# A nanobody against a response regulator receiver domain

The target is a bacterial protein containing a response regulator receiver domain, a fold familiar from two-component signalling.

Target sequence: MTTAQTVLIVEDEFLIRLSACETFTEAGFVVLQAESGEQAVEILSDDSQIDVVFTDIRLGGALTGWDVAEEARIKRPDVRVIYASGNAIDPTRNVSGSQFFGKPYDPEVIVDACRRPAAR

The site combines a loop, L59 to L63, with helical surfaces bearing the acidic E38, E42, D67, E70 and E71 and the hydrophobic V41 and I74. R93 lies in another loop.

Starting nanobody: QVQLQESGGGLVQAGGSLRLSCAASGNIGSGSITGWYRQAPGKEREFVASITYSGDTKYADSVKGRFTISRDNAKNTVYLQMNSLKPEDTAVYYCAVYNRENAPYGSLKRYWGQGTQVTVSS

Structure prediction before any mutation:
């Protein structure tokens, strides 16, 4: 049996987070969610299997999506990282092999990106 | 290995000011982030403000224009200047430091202070 992918969705705006979580759940992902970078880093600190981190870059707390992605790669060097950006280009702290999508995004497009082979 | 001591809390009338301090002992790296959080009775702990080692700041919308975060790297201390205080600012204020101890490859470690009470009376 194949194991479903697990995605961590990090988004501080409730309705945006709910919509993304529903879309990923309907696409067959196991969904973990965090409303802050702080909560995301706590989730990442355990040994849970996480295949994808989908994070807003700007988050409402002390930590940013950059911090979340860097933390994810410490225990999970091959985790897929997808950033959501409010500006067309955010510089420059992205982890290797990551992807960017502009806000507002269509969650189905993000799901489709997670189903393509990861860049190596 | 990092210990945090908050100070500066107290009772103040609405419209008044307080300055909180968060003094850190131990090794704080140049990649560190220091944040202030607060928790009112019966509410979740919420973000107030943060500052990076290099001085980049962030604020919660509820405090923008009234609170200013700053740091003194020589004293290993972060300050929160709170002006135009309102009764809804009443909370225990916590300092936290996120420190990457084996940069660039080590995990962020989070350290909390004990908290300091701020009470704003009308």
């Amino acid at each position: 049996m194949t194991t479903a992918q697990t995605v961590l969705i990090v988004e501080d705006e409730f309705l945006i987070r709910l919509s993304a979580c529903e879309t990923f759940t309907e696409a067959g992902f196991v969904v973990l969610q965090a409303e802050s970078g702080e909560q995301a880093v706590e989730i990442l600190s355990d040994d849970s299997q996480i295949d994808v981190v989908f994070t807003d870059i700007r988050l409402g707390g002390a930590l940013t999506g950059w911090d979340v992605a860097e933390e994810a790669r410490i225990k999970r060097p091959d985790v897929r990282v997808i950033y959501a950006s409010g500006n067309a280009i955010d510089p420059t702290r992205n982890v290797s092999g990551s992807q960017f999508f502009g806000k507002p995004y269509d969650p189905e497009v993000i799901v489709d990106a997670c189903r393509r082979p990861a860049a190596r | 290995q990092v210990q945090l001591q908050e100070s500066g809390g107290g009772l103040v009338q609405a419209g008044g000011s307080l300055r909180l301090s968060c003094a850190a002992s131990g090794n704080i790296g140049s990649g560190s982030i220091t944040g202030w959080y607060r928790q009112a009775p019966g509410k979740e702990r919420e973000f107030v403000a943060s500052i990076t080692y290099s001085g980049d700041t962030k604020y919660a919308d509820s405090v923008k224009g009234r609170f200013t975060i700053s740091r003194d790297n020589a004293k290993n201390t972060v300050y929160l200047q709170m002006n135009s205080l309102k009764p809804e600012d009443t909370a225990v204020y916590y300092c936290a430091v996120y420190n990457r101890e084996n940069a660039p490859y080590g995990s962020l470690k989070r350290y909390w202070g004990q908290g300091t009470q701020v009470t704003v009376s009308s």

Numbering is sequential along each chain, with no antibody scheme applied. All structures and binding effects here come from a computer model's assessment of the interface, not from measurement. Each step mutates the nanobody and is compared with the incumbent, the best design so far.

## Around the target loop

What happens with K to I at position 58, where the CDR2 lysine hydrogen-bonds to the backbone of target L59 and G61? The mutation is predicted to impair binding. Isoleucine only grazes G61, A62 and T64, and its side chain has no hydrogen-bond donor, which probably explains the loss.

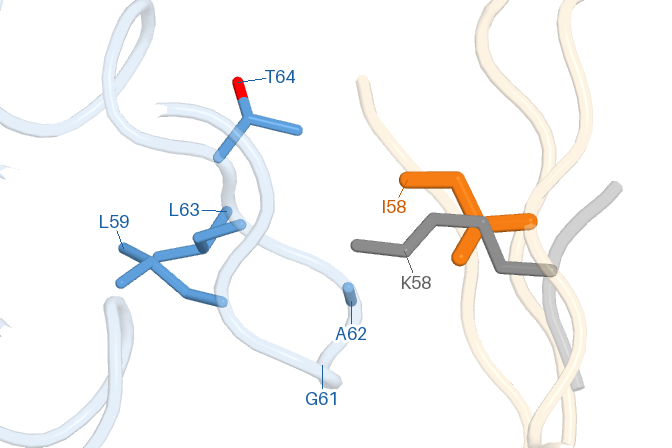
K to I at position 58 beside target L59 to T64, with the old side chain gray, the new one orange and target residues blue. The close-ups each come from a single predicted structure, whose polar contacts are dashed; a bond that most other predictions lack is treated as absent in the text.

Binder I33 in CDR1 and S50 in CDR2 both rest against target A62. What follows from I to L at position 33 with S to G at position 50? Predicted affinity falls sharply, and the model cannot place the nanobody reliably. Either mutation could disturb the fit around that alanine.

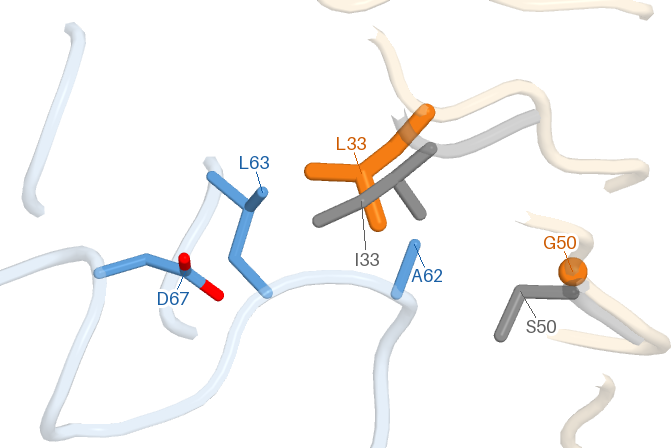
I to L at position 33 and S to G at position 50, with target A62, L63 and D67.

How about I to E at position 33, again over A62, with S to Y at position 107, where the CDR3 serine brushes target E71 and I74? The calculation strongly disfavors the pair, and the docking is uncertain. Charge against a methyl group could be costly, as could the tyrosine's bulk.

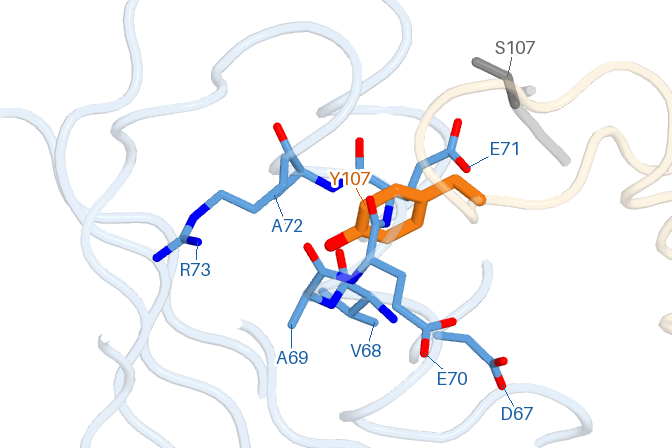
S to Y at position 107, overlaid on the earlier design's pose, with target D67 to R73.

Suppose we make I to D at position 33 and L to E at position 108, replacing the partner of A62 and a leucine whose backbone hydrogen-bonds to target E71? We get a much weaker predicted binder with no dependable pose. Both mutations bring negative charge toward an acidic site, so repulsion is plausible.

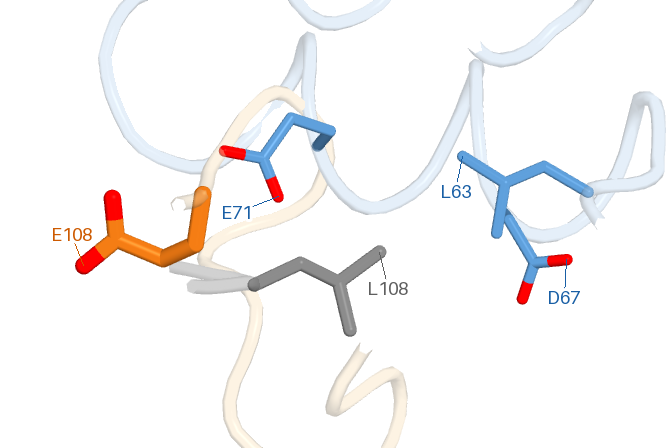
L to E at position 108, overlaid on the earlier design's pose, with target L63, D67 and E71.

## CDR3 and the acidic helices

Binder S107 lightly touches E71 and I74, while R110 lies against target E42 and forms a salt bridge with it. What do S to N at position 107 and R to H at position 110 do? Binding is predicted to suffer badly, and no convincing arrangement emerges. Histidine, shorter and mostly neutral, would struggle to keep the bridge, though the asparagine may also contribute.

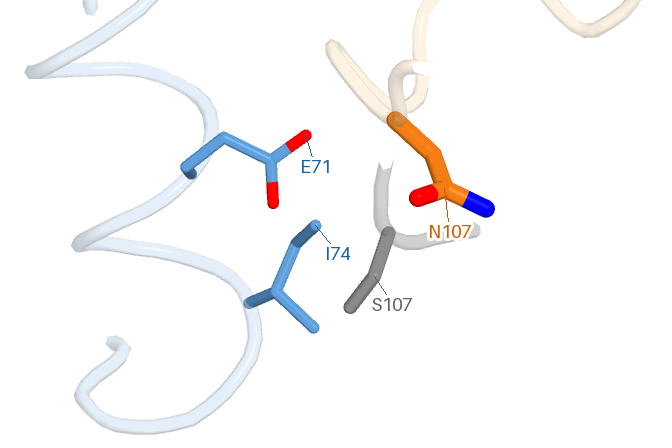
S to N at position 107, with target E71 and I74.

Does G to S at position 106 matter, when the glycine scarcely reaches target I74? The modelled interface improves, making this the incumbent. Serine's contact with I74 is just as faint, so contacts do not explain the gain. It may restrict the flexibility of CDR3.

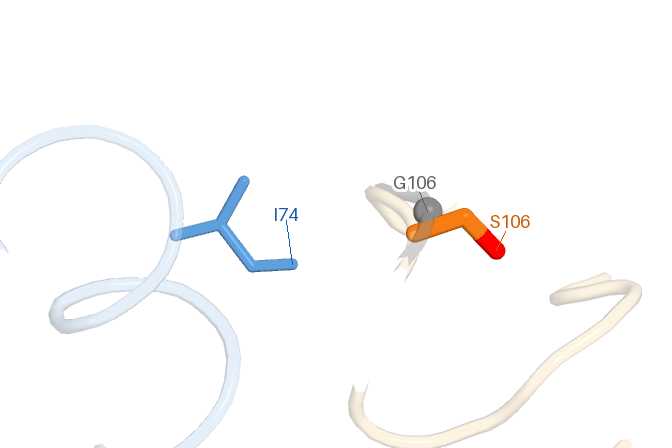
G to S at position 106, with target I74.

What comes of S to G at position 54, which has no steady target partner, with L to I at position 108, which now lies against L63 and keeps its backbone bond to E71? Predicted affinity rises, and both mutations carry forward. I108 retains that bond and nestles against V41 and E71, although binder Y37 stops packing on E38 and R100 loses a salt bridge to E71. The new packing may help, but G54, still without a steady contact, cannot be ruled out.

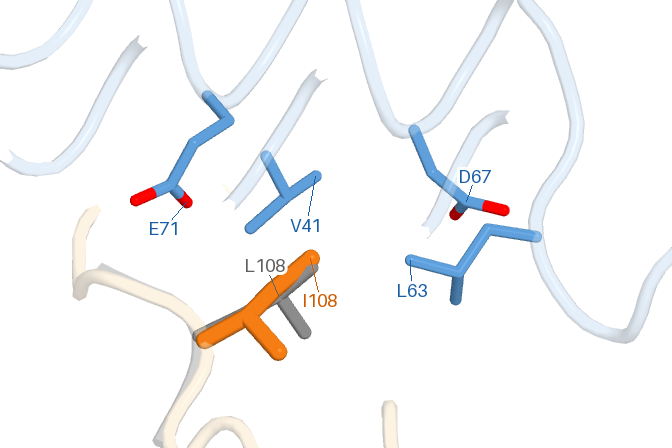
L to I at position 108, with target V41, L63, D67 and E71.

In this incumbent, S107 hydrogen-bonds to E71 and I108 meets V41 and E71. What if we make S to P at position 107 and I to L at position 108? The calculation disfavors this step. Proline loses the hydrogen bond and leucine loses V41, either of which could matter. Binder R100 also trades its salt bridge to E70 for one to E71, and P104 comes away from E70.

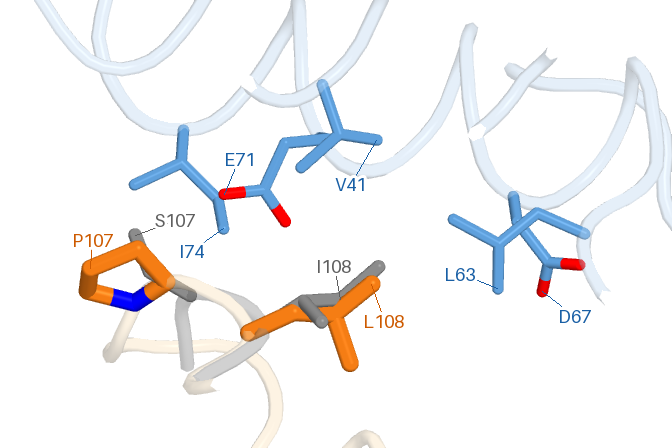
S to P at position 107 and I to L at position 108, with target V41, L63, E71 and I74.

And S to L at position 107, the serine bonded to E71, with R to S at position 110, where arginine now only skims E42? The variant is expected to be a weaker binder. L107 leans on E71 and I74, S110 finds no lasting partner, and K58 gains packing on G61. Added packing apparently cannot offset losing the hydroxyl, the positive charge, or both.

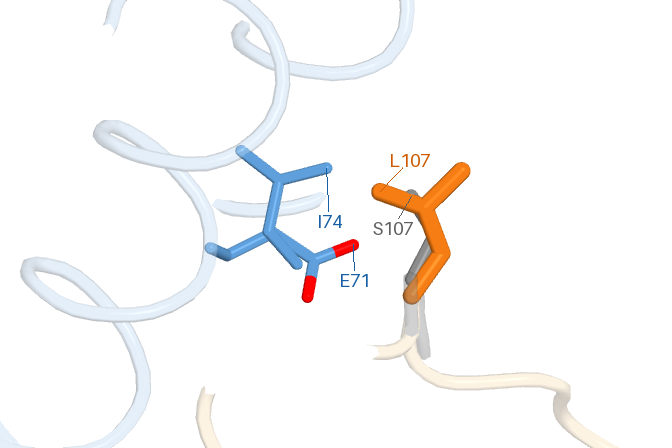
S to L at position 107, with target E71 and I74.

## Side chains facing A62, E70 and E71

What does I to L at position 33 do alone, at the contact with A62? The modelled interface deteriorates severely, and the pose becomes unreliable. These residues are isomers, so shape is the likely issue: isoleucine branches at the beta carbon, leucine farther out. This mutation could account for its earlier pairing's result, leaving the effect of G50 unknown.

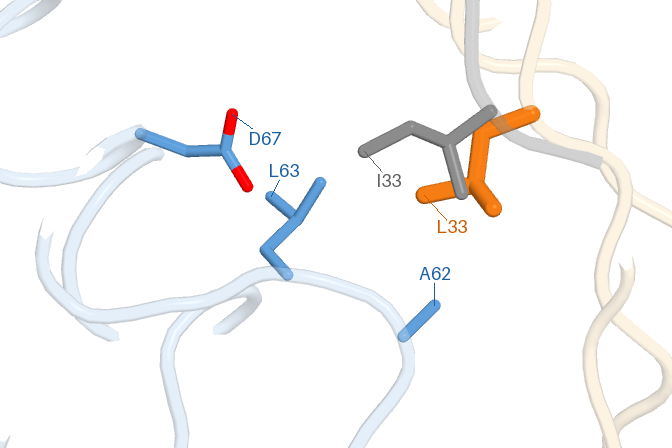
I to L at position 33, with target A62, L63 and D67.

Binder R100 forms a salt bridge with target E70 but also sits near the like-charged R93. How does R to N at position 100 fare? Predicted affinity drops steeply, with no trustworthy placement. The arginine's reach and attraction to E70 probably outweigh any repulsion from R93.

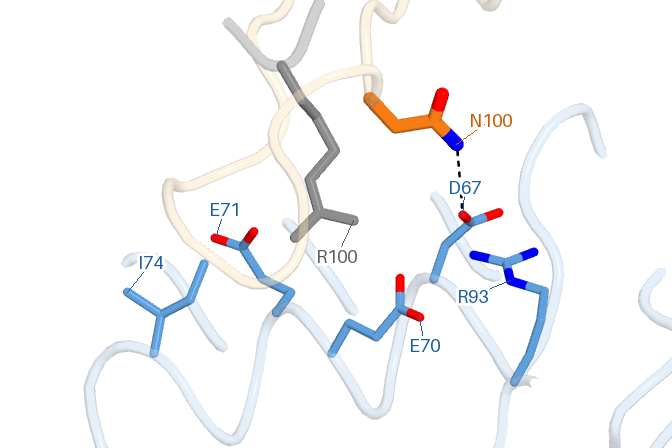
R to N at position 100, with target D67, E70, E71 and R93.

What about Y to I at position 98, whose ring lies against target E38, A62 and L63? This is expected to be a far weaker binder, and its position is left in doubt. The smaller isoleucine presumably cannot span helix and loop as the ring does.

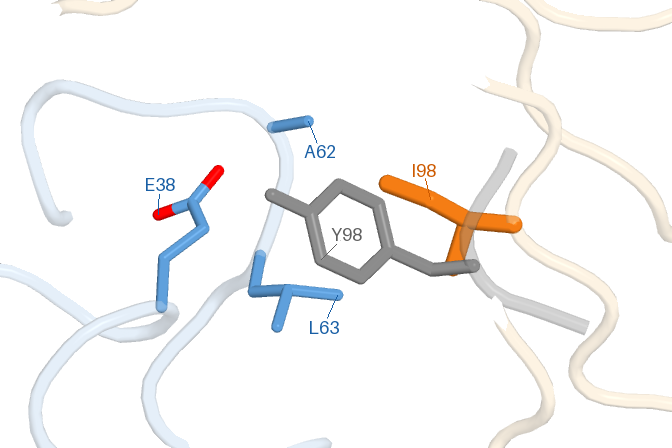
Y to I at position 98, with target E38, A62 and L63.

Where do I to R at position 33 and S to Y at position 107 lead, replacing the contact with A62 and the hydrogen bond to E71? The pair is heavily disfavored by the calculation, which settles on no clear pose. Arginine may be too large for this spot despite the acidic surroundings, but the tyrosine could also be responsible.

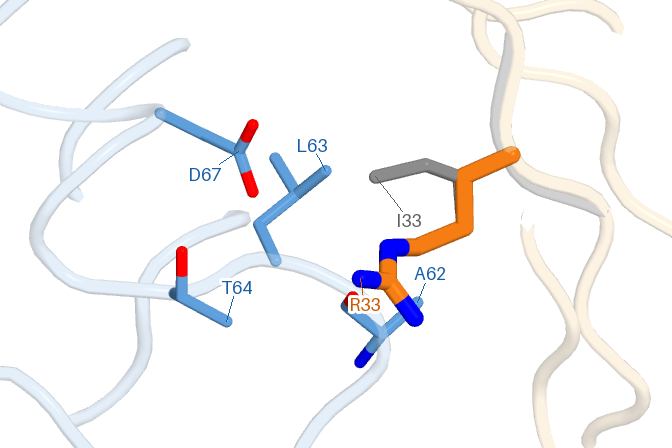
I to R at position 33, overlaid on the earlier design's pose, with target A62, L63, T64 and D67.

## The target loop and the middle of CDR3

Binder I33 still meets A62, and K58 still bonds to the backbone of L59 and G61. What of I to T at position 33 with K to N at position 58? The step is predicted to improve binding and becomes the incumbent. T33 keeps the A62 contact, perhaps because it shares isoleucine's beta branch, while N58 bonds to the G61 backbone but not to L59. Neither mutation can be credited separately.

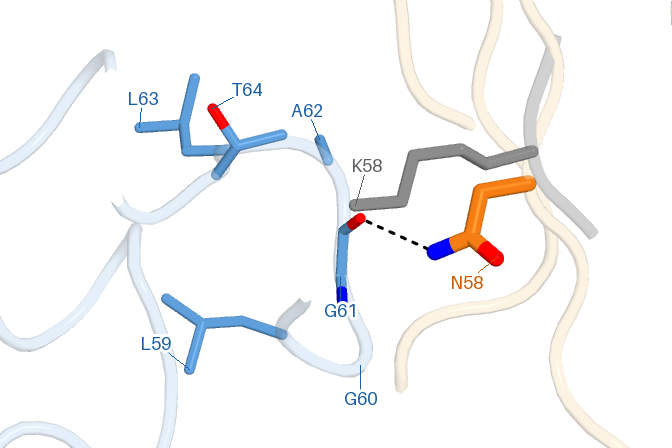
K to N at position 58, with target L59 to T64.

With N58 bonded to G61 and S107 to E71, what results from N to R at position 58 and S to L at position 107? The modelled interface deteriorates greatly. R58 bonds to the backbone of both L59 and G61, and L107 exchanges the hydrogen bond for packing on E71 and I74. Losing the serine may contribute, but these contacts do not explain so large a fall.

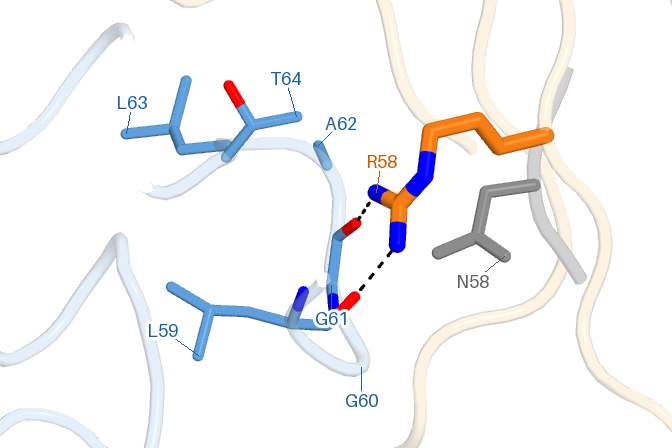
N to R at position 58, with target L59 to T64.

Binder P104 sits against target E70, and Y105 just reaches I74. How do P to I at position 104 and Y to F at position 105 compare? They are predicted to impair binding substantially. I104 hardly meets E70, and F105 has no steady contact. Proline's rigidity may shape CDR3, though the missing tyrosine hydroxyl could matter too.

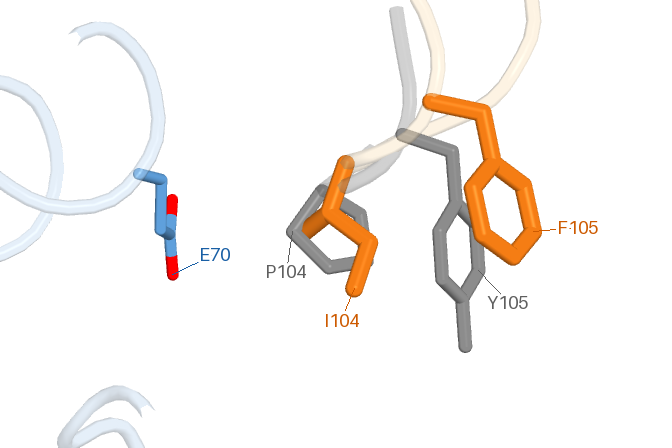
P to I at position 104 and Y to F at position 105, with target E70.

## The interface as a whole

The best design carries T33, G54, N58, S106 and I108. It is expected to be a much stronger binder than the start, with a modelled interface of moderate confidence.

Final nanobody: QVQLQESGGGLVQAGGSLRLSCAASGNIGSGSTTGWYRQAPGKEREFVASITYGGDTNYADSVKGRFTISRDNAKNTVYLQMNSLKPEDTAVYYCAVYNRENAPYSSIKRYWGQGTQVTVSS

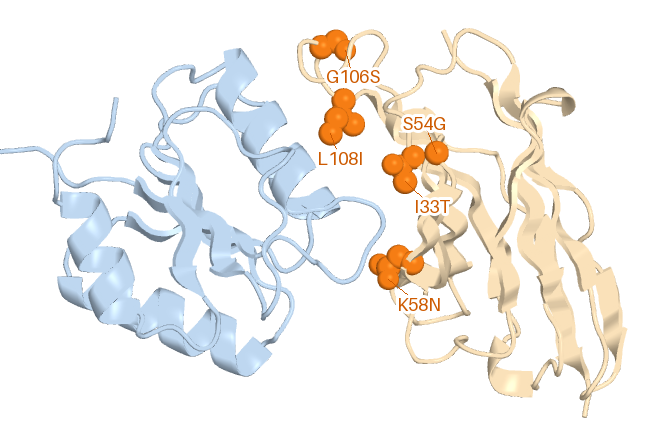
The final complex, with the target pale blue, the binder pale orange and side chains that differ from the start as orange spheres.

At the target loop, the predictions favor a beta-branched residue at binder position 33 against A62, and a compact hydrogen-bond donor at 58 for the G61 backbone. Y98 spans E38, A62 and L63. Binder F47 covers G60 to A62, S50 meets A62 and Y37 hydrogen-bonds to E38, though these were never varied alone.

Along the helices, they favor R100 for its salt bridge to E70 and serine at 106. Evidence from paired mutations also supports P104 against E70, S107 bonded to E71, I108 against V41 and E71, and R110 bridging to E42.

The clearest things to avoid are leucine at 33, isoleucine at 58 or 98, and asparagine at 100. Charge at 33, an acid at 108 and bulk at 107 are also disfavored by the calculation, though each appears only alongside another mutation.